Scientist: How does a small helical protein grip a surface where oily and aromatic side chains lie among acidic ones? The target is an ApaG domain-containing protein from Commensalibacter.

Target sequence: MDYQIPPLLFSSITKKDKEQYRDLYEDFFVFKTMSHNVHIAIYPSWLEEYSYPRRNIYSWTYHVCIENHNKTPIYILNKTWNIIKENNQVTTIDTKLVIDDVAKVNPNEVCEYTSCITLNTSSNIVKGHFRITDDTGQILNIDIPSFTLDNPYDFYSVN

Starting 73-residue minibinder: MSKELEKLFKKLEKMLKKRKIPDDVLNKAYEIKEKYKDEIEKLGFSEEAFSEKFKLIFQMRDEIINLVKESEK

Folding the sequences together gives this model.
Amino acid sequence: MDYQIPPLLFSSITKKDKEQYRDLYEDFFVFKTMSHNVHIAIYPSWLEEYSYPRRNIYSWTYHVCIENHNKTPIYILNKTWNIIKENNQVTTIDTKLVIDDVAKVNPNEVCEYTSCITLNTSSNIVKGHFRITDDTGQILNIDIPSFTLDNPYDFYSVN
Amino acid sequence: MSKELEKLFKKLEKMLKKRKIPDDVLNKAYEIKEKYKDEIEKLGFSEEAFSEKFKLIFQMRDEIINLVKESEK
């Protein structure tokens, strides 16, 4: 069963400061990609206190950073992510980022959010995209970096 | 959630030591961590509290980065 917490959008640091202090700000992001002048970075993390491997309940957070390098605003309409489970089952998440609203990201603005996912498999691959539009009305798919959701303590599991 | 805050802070601490931040600035970073830990512990376990806890964790990161920035002026 997949579970996702609604994201919170914010921009907390200037682009200049982000570059000067990049080792403090961005070294946490393992999975990164750039397409259509949109930078996407993802930091997944195992949630031990919300995971119960004996009951096949595995939970992670993922923190997402979206940076608009275009000269005009972009508007994030939704995300469509496929979770490829270790048993080869595929689950699709197709959701809006903000309830009842469209996430606007102005030029050179950084949008960050965190969400949680709970799966019944301990090793998973996530692929997908954000669907965006701009002021011209074109619609683009911005691919996320493929990333993994793994249980770091698999060898400690007791059946 | 305190474990997630501690994970993030441990990574920050490693990078602060690599930058050879003065001990008095590093001590202030520990104070900031404890402040955010206390704030997170006041929140319950609802879904709304979960999102707020993560907002606080990344606000801690940003406050520590600003501390370093101010110390280098």

Colleague: It has to cover the nonpolar patches while leaving polar groups a partner or access to water. Here the binder's first and third helices face the target's strands, loops and a helical stretch. All the structures and binding changes we discuss are computed, not measured.

Scientist: Would E4H/I65L make the binder better?

Colleague: Probably not; it looks worse, and we keep the starting design. In helix one, Glu4 hydrogen-bonds to target Ser45; in helix three, Ile65 rests on target Tyr21, Leu24 and Tyr25. The variant has no reliable pose, so its contacts cannot explain the loss.

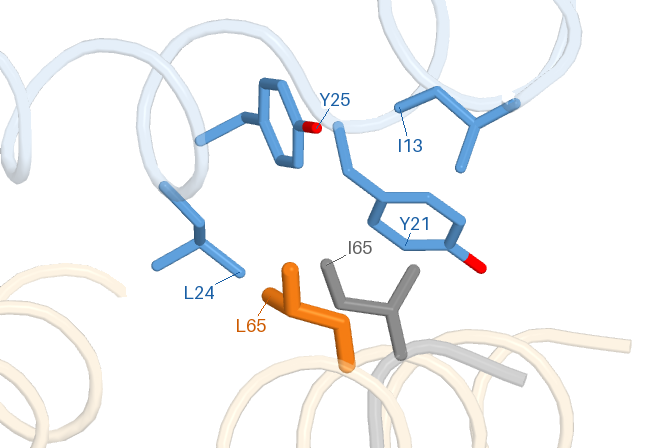
I65L beside target Tyr21, Leu24 and Tyr25, with the old side chain gray, the new one orange and target residues blue. In every panel, a dashed line is a polar contact in that particular model; the discussion ignores those that don't recur across predictions.

Scientist: Is F45E/D62W predicted to be an improvement?

Colleague: Yes, a large one, and it becomes the working design. Asp62 in helix three only grazes the target, whereas Trp62 lies against target Ile13, Tyr25 and Val110 and hydrogen-bonds to Ser11 and Glu112. A broad ring with a hydrogen-bond donor suits such a mixed patch. Loop position 45 contributes little contact either way, so tryptophan is the likelier cause, though neither swap is isolated.

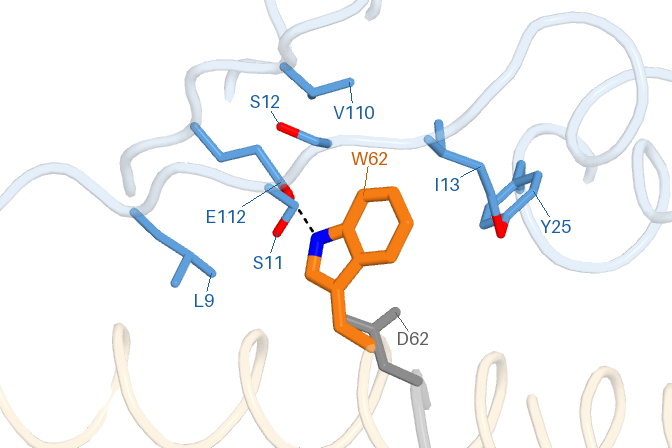
D62W with target Ser11, Ile13, Tyr25, Val110 and Glu112.

Scientist: Does L8I/K69A bind more tightly or more loosely?

Colleague: Far more loosely, the prediction says. Binder position 8, in helix one, trades target Phe28 for Tyr43. Near the end of helix three, Ala69 still touches target Tyr21 but loses lysine's salt bridge to Asp17. Either change could matter.

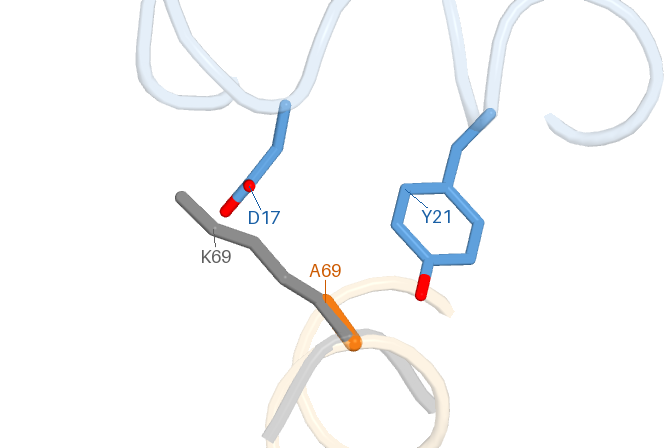
K69A with target Asp17 and Tyr21.

Scientist: True or false: K3L/F58Y is expected to weaken binding.

Colleague: True, and greatly. Leu3 in helix one gains contact with target Glu49. In helix three, Tyr58 keeps phenylalanine's contact with target His63 but exchanges Tyr43 for Thr114. The added hydroxyl may fit poorly among these rings.

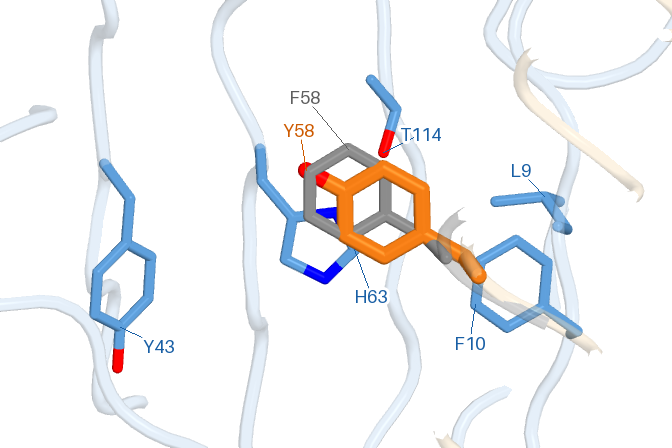
F58Y with target Tyr43, His63 and Thr114.

Scientist: Up, down or flat after M15K/S51A/I57A/R61I?

Colleague: Predicted binding is far down, and the pose shifts. Lys15 in helix one keeps target Leu24 and adds a salt bridge to Asp27. In helix three, Ala51 loses target Pro7, position 57 stays out of contact, and Ile61 loses arginine's salt bridge to Glu112. The new charge pair evidently cannot offset the other changes.

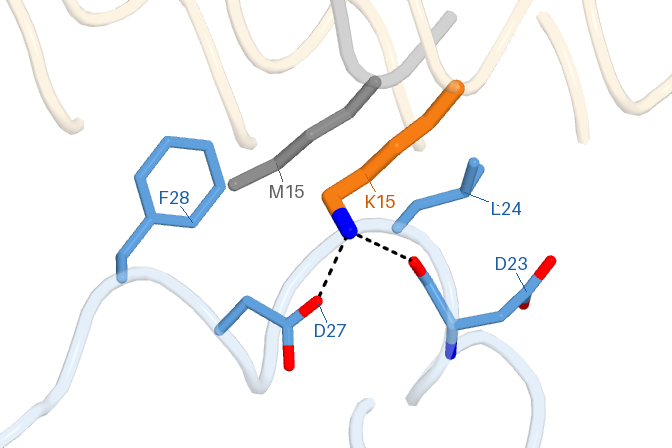
M15K with target Leu24, Asp27 and Phe28.

Scientist: Would L8I/R61I help?

Colleague: Probably not; it looks much worse. Binder Ile8 touches both target Phe28 and Tyr43. Ile61 stays against Phe28 but cannot pair with Glu112, and binder Arg19 also loses its bridge to Asp23. Arginine offers both a greasy stem and a charged tip, which may be what position 61 needs.

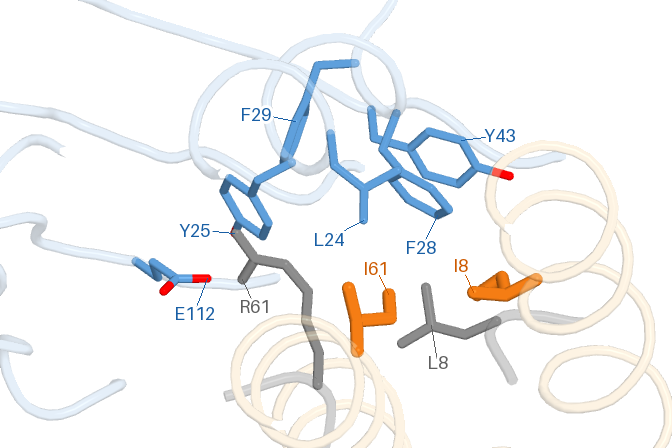
R61I and L8I with target Tyr25, Phe28, Tyr43 and Glu112.

Scientist: Does the prediction favor L8I/S51A over the working design?

Colleague: Yes, and both swaps carry forward. Binder Ile8 again adds target Tyr43 to Phe28, while Ala51 meets Ile5 where serine met Pro7. Alanine favors helices and may sit more comfortably against nonpolar surface. Both swaps appeared in weaker designs, so their companions there may have been responsible.

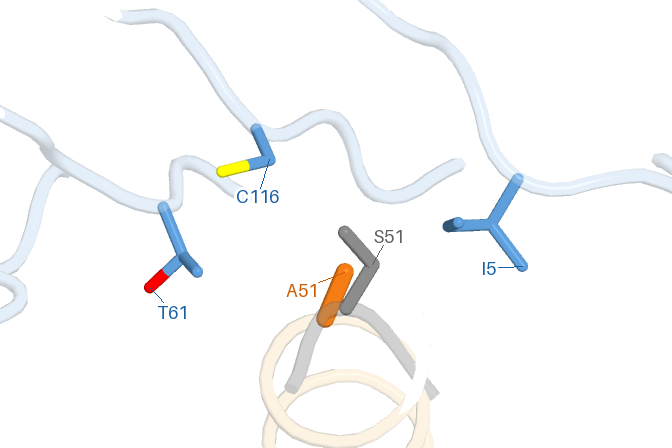
S51A with target Ile5, Thr61 and Cys116, the old binder laid onto the new pose.

Scientist: Tighter or looser with E47P/K55S/K69A/K73Q?

Colleague: Tighter in the model, making this the working design. At the start of helix three, where proline is usually tolerated, Pro47 keeps target Tyr50 and Cys116 and adds Tyr3, giving up glutamate's hydrogen bond to Thr118. Ser55 loses lysine's bonds to the target backbone. Ala69 again drops the Asp17 bridge, but terminal Gln73 now hydrogen-bonds to that target residue, perhaps compensating. The gain belongs to the set.

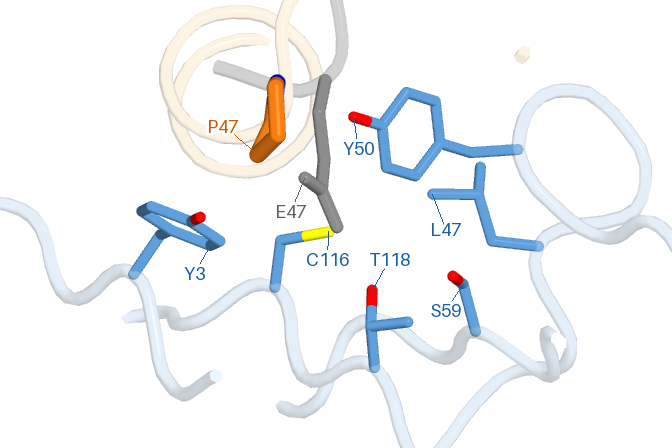
E47P with target Tyr3, Tyr50, Cys116 and Thr118.

Scientist: True or false: E4R/E45D/E48Y/F58Y binds less tightly.

Colleague: True, by a wide predicted margin. Binder Arg4 gains a salt bridge to target Glu49 but loses the hydrogen bond to Tyr43. Asp45 remains peripheral, and Tyr48 in helix three moves from target Tyr3 to Ile5. Tyr58 loses target Phe29 and Tyr43, again suggesting that the hydroxyl disturbs aromatic packing.

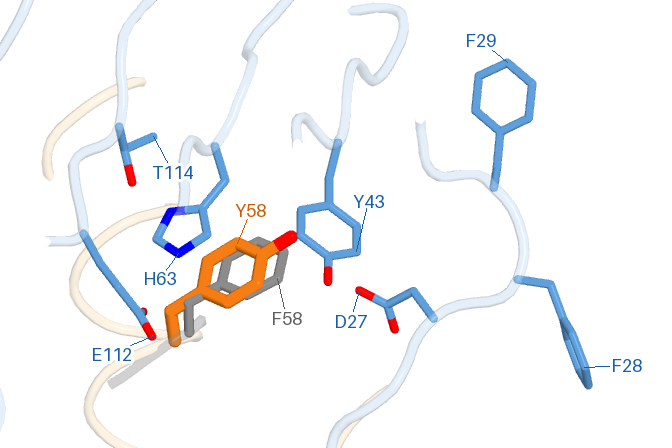
F58Y with target Phe29, Tyr43 and His63.

Scientist: Which way does binding go after P47L/A51V/R61I/W62F?

Colleague: Down, as modelled. Binder Leu47 trades target Tyr3 for Ile5, and Val51 touches more surface than alanine. But Ile61 loses the salt bridge to target Glu112, and Phe62, lacking tryptophan's ring NH, loses its hydrogen bond there and moves toward Ile13 and Tyr21. Leaving that carboxylate without either partner is plausibly costly.

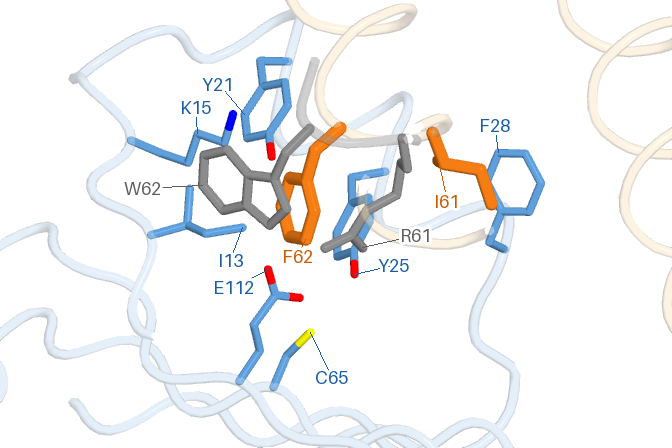
W62F and R61I with target Ile13, Tyr21, Tyr25, Phe28 and Glu112.

Scientist: Would R19M/A51L/N66D/Q73D make a better binder?

Colleague: Probably not; it looks worse. In helix one, Met19 keeps target Tyr21 and Leu24 but loses arginine's bridge to Asp23 and its bond to the Gln20 backbone. Leu51 adds target Ile5, Asp66 in helix three has no lasting contact, and Asp73 exchanges target Asp17 for a bridge to Lys16. The polar losses at 19 may outweigh these gains.

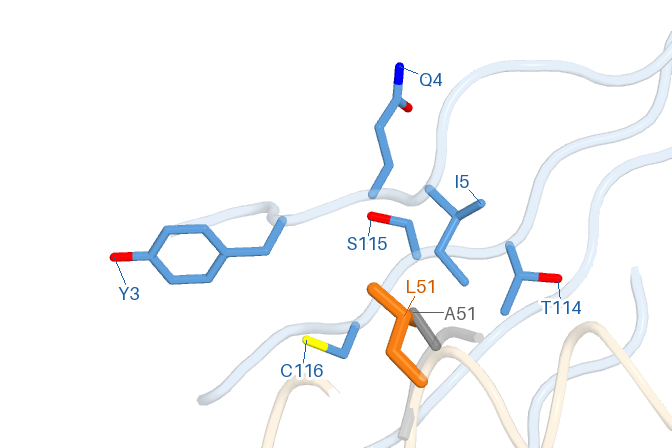
A51L with target Ile5, Thr114 and Ser115.

Scientist: Is A51Y/F58R a predicted improvement?

Colleague: No, a long step backward, with no trustworthy pose. Binder Ala51 lies against target Thr114 and Ser115, and Phe58 among target rings. Crowding the first site and charging the second could both hurt, but that is inference from the old contacts.

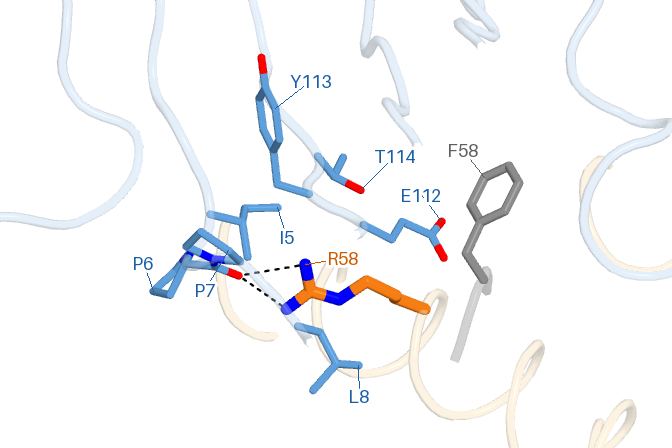
F58R with target Ile5, Pro7, Leu8, Glu112 and Thr114.

Scientist: Does E48L/Q73M tighten or loosen binding?

Colleague: Neither; it is expected to bind about as well, so the working design stays. Binder Leu48 touches target Tyr3 just as glutamate does, while Met73 loses the hydrogen bond to Asp17. Both positions seem tolerant, which weakens the idea that Gln73 supplies important compensation.

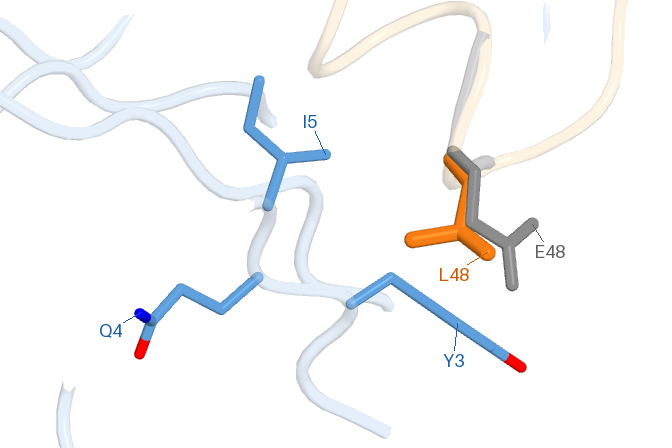
E48L with target Tyr3, Gln4 and Ile5.

Scientist: True or false: I8L/A51L is computed to bind less tightly.

Colleague: True. Binder Leu8 regains target Phe28, and Leu51 adds Ile5, Pro6 and Cys116. Yet binder Pro47 loses Cys116, and Met1 loses its backbone bond to target Glu49. Extra bulk may displace neighbors; more contact need not mean a better fit.

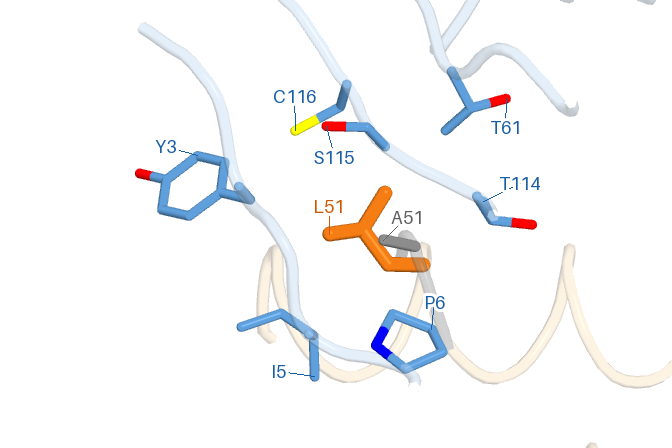
A51L with target Ile5, Pro6, Thr114, Ser115 and Cys116.

Scientist: Up, down or flat after I8M/R19E/R61K/E72D?

Colleague: Down, in the prediction. Binder Met8 trades target Tyr43 for Phe28. Glu19 forfeits the Asp23 bridge and brings negative charge near that target acid. Lys61 stays positive yet no longer pairs with target Glu112, and the shorter Asp72, ending helix three, loses its hydrogen bond to Tyr21. Reach may matter as well as charge.

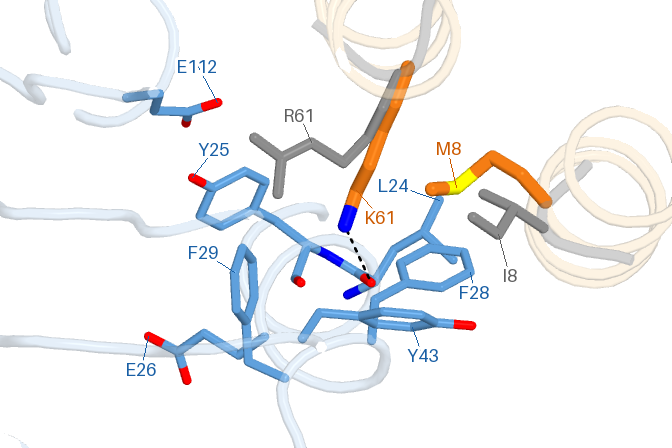
R61K and I8M with target Leu24, Tyr25, Phe28, Tyr43 and Glu112.

Scientist: Would E4Y/R19Q/E52H/E72L improve matters?

Colleague: Probably not; it looks much worse and has no dependable pose. The swaps replace binder Glu4, which bonds to target Tyr43 and Ser45, Arg19, which pairs with Asp23, and Glu72, which bonds to Tyr21. Glu52 in helix three only brushes target Ile5. Disturbing polar contacts at both ends of the interface could explain it.

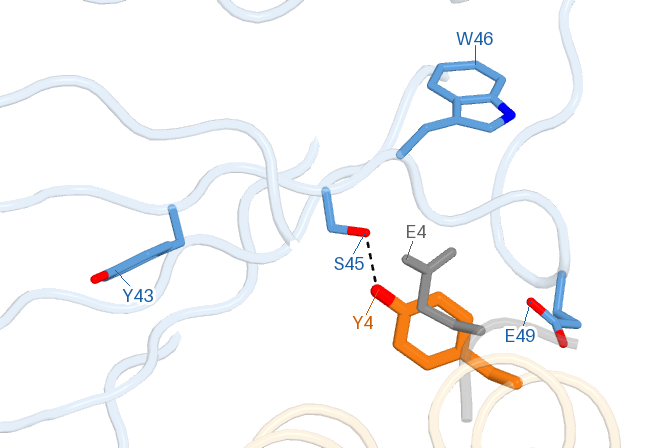
E4Y with target Tyr43, Ser45, Trp46 and Glu49.

Scientist: Is R19V/E48Y/F54H/R61V expected to beat the working design?

Colleague: No, it falls far behind. In helix three, Phe54 nestles among target Tyr43, Ser45, Thr61, Tyr62, His63 and Thr114. The smaller, more polar His54 retains only Thr114 and a hydrogen bond to Ser45. The valines remove the binder's bridges to target Asp23 and Glu112, and Tyr48 again moves to Ile5. Lost packing and lost charge pairs probably both contribute.

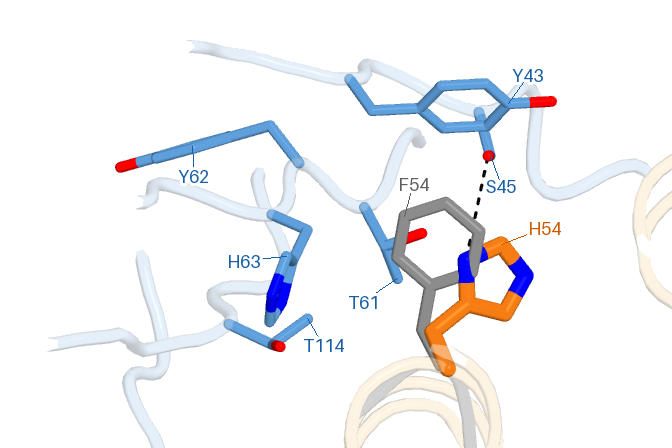
F54H with target Tyr43, Ser45, Thr61, Tyr62, His63 and Thr114.

Scientist: Tighter or looser with F58Y/I65V?

Colleague: Much looser, by prediction. Binder Tyr58 gives up target Phe29 and Tyr43 for Phe28, and the shorter Val65 trades Tyr25 for Tyr21. Binder Glu4 also loses its hydrogen bonds. Every Tyr58 design loses the ring's contact with Tyr43, which casts suspicion on that swap, although it never appears alone.

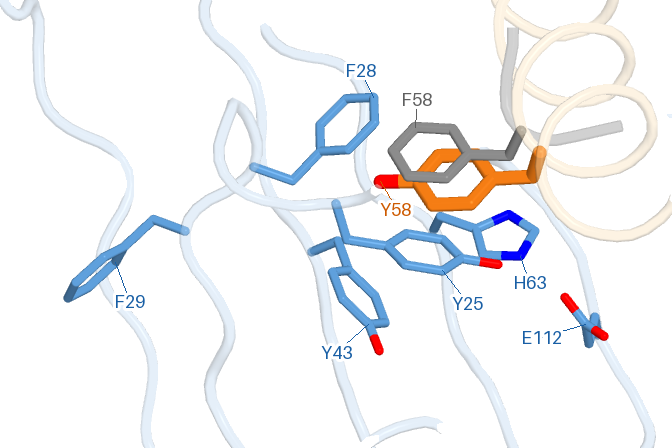
F58Y with target Phe28, Phe29, Tyr43 and His63.

Scientist: Which design comes out best overall?

Colleague: The one carrying L8I/F45E/E47P/S51A/K55S/D62W/K69A/K73Q. It is predicted to bind far better than the start, with a confidently modelled interface.

Its sequence: MSKELEKIFKKLEKMLKKRKIPDDVLNKAYEIKEKYKDEIEKLGESPEAFAEKFSLIFQMRWEIINLVAESEQ

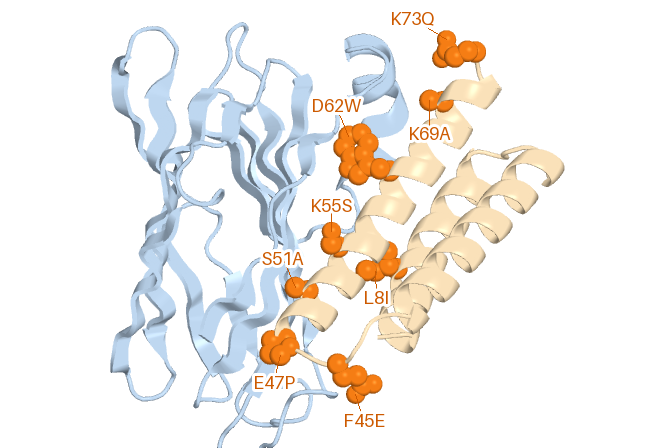
The whole final complex, with the target pale blue, the binder pale orange and side chains that differ from the start as orange spheres.

Scientist: So what does this target want from a binder?

Colleague: The predictions favor an aromatic core on helix three: Phe54 and Phe58 against target Tyr43 and His63, and Trp62 covering Tyr25 and Val110 while bonding to Glu112. Around it, binder Ile8, Leu12, Met15 and Ile65 supply nonpolar cover for target Tyr43, Phe28 and Leu24, and Pro47, Phe50 and Ala51 fit the region around Tyr50 and Thr114.

They also favor long arginines at binder positions 19 and 61, pairing with target Asp23 and Glu112, and glutamates at 4 and 72 for hydrogen bonds to target tyrosines. Positions 48 and 73 look forgiving. Since the swaps come in groups, these preferences are inferences, but the predictions argue against enlarging Ala51, adding polarity at 54 or 58, and replacing either arginine.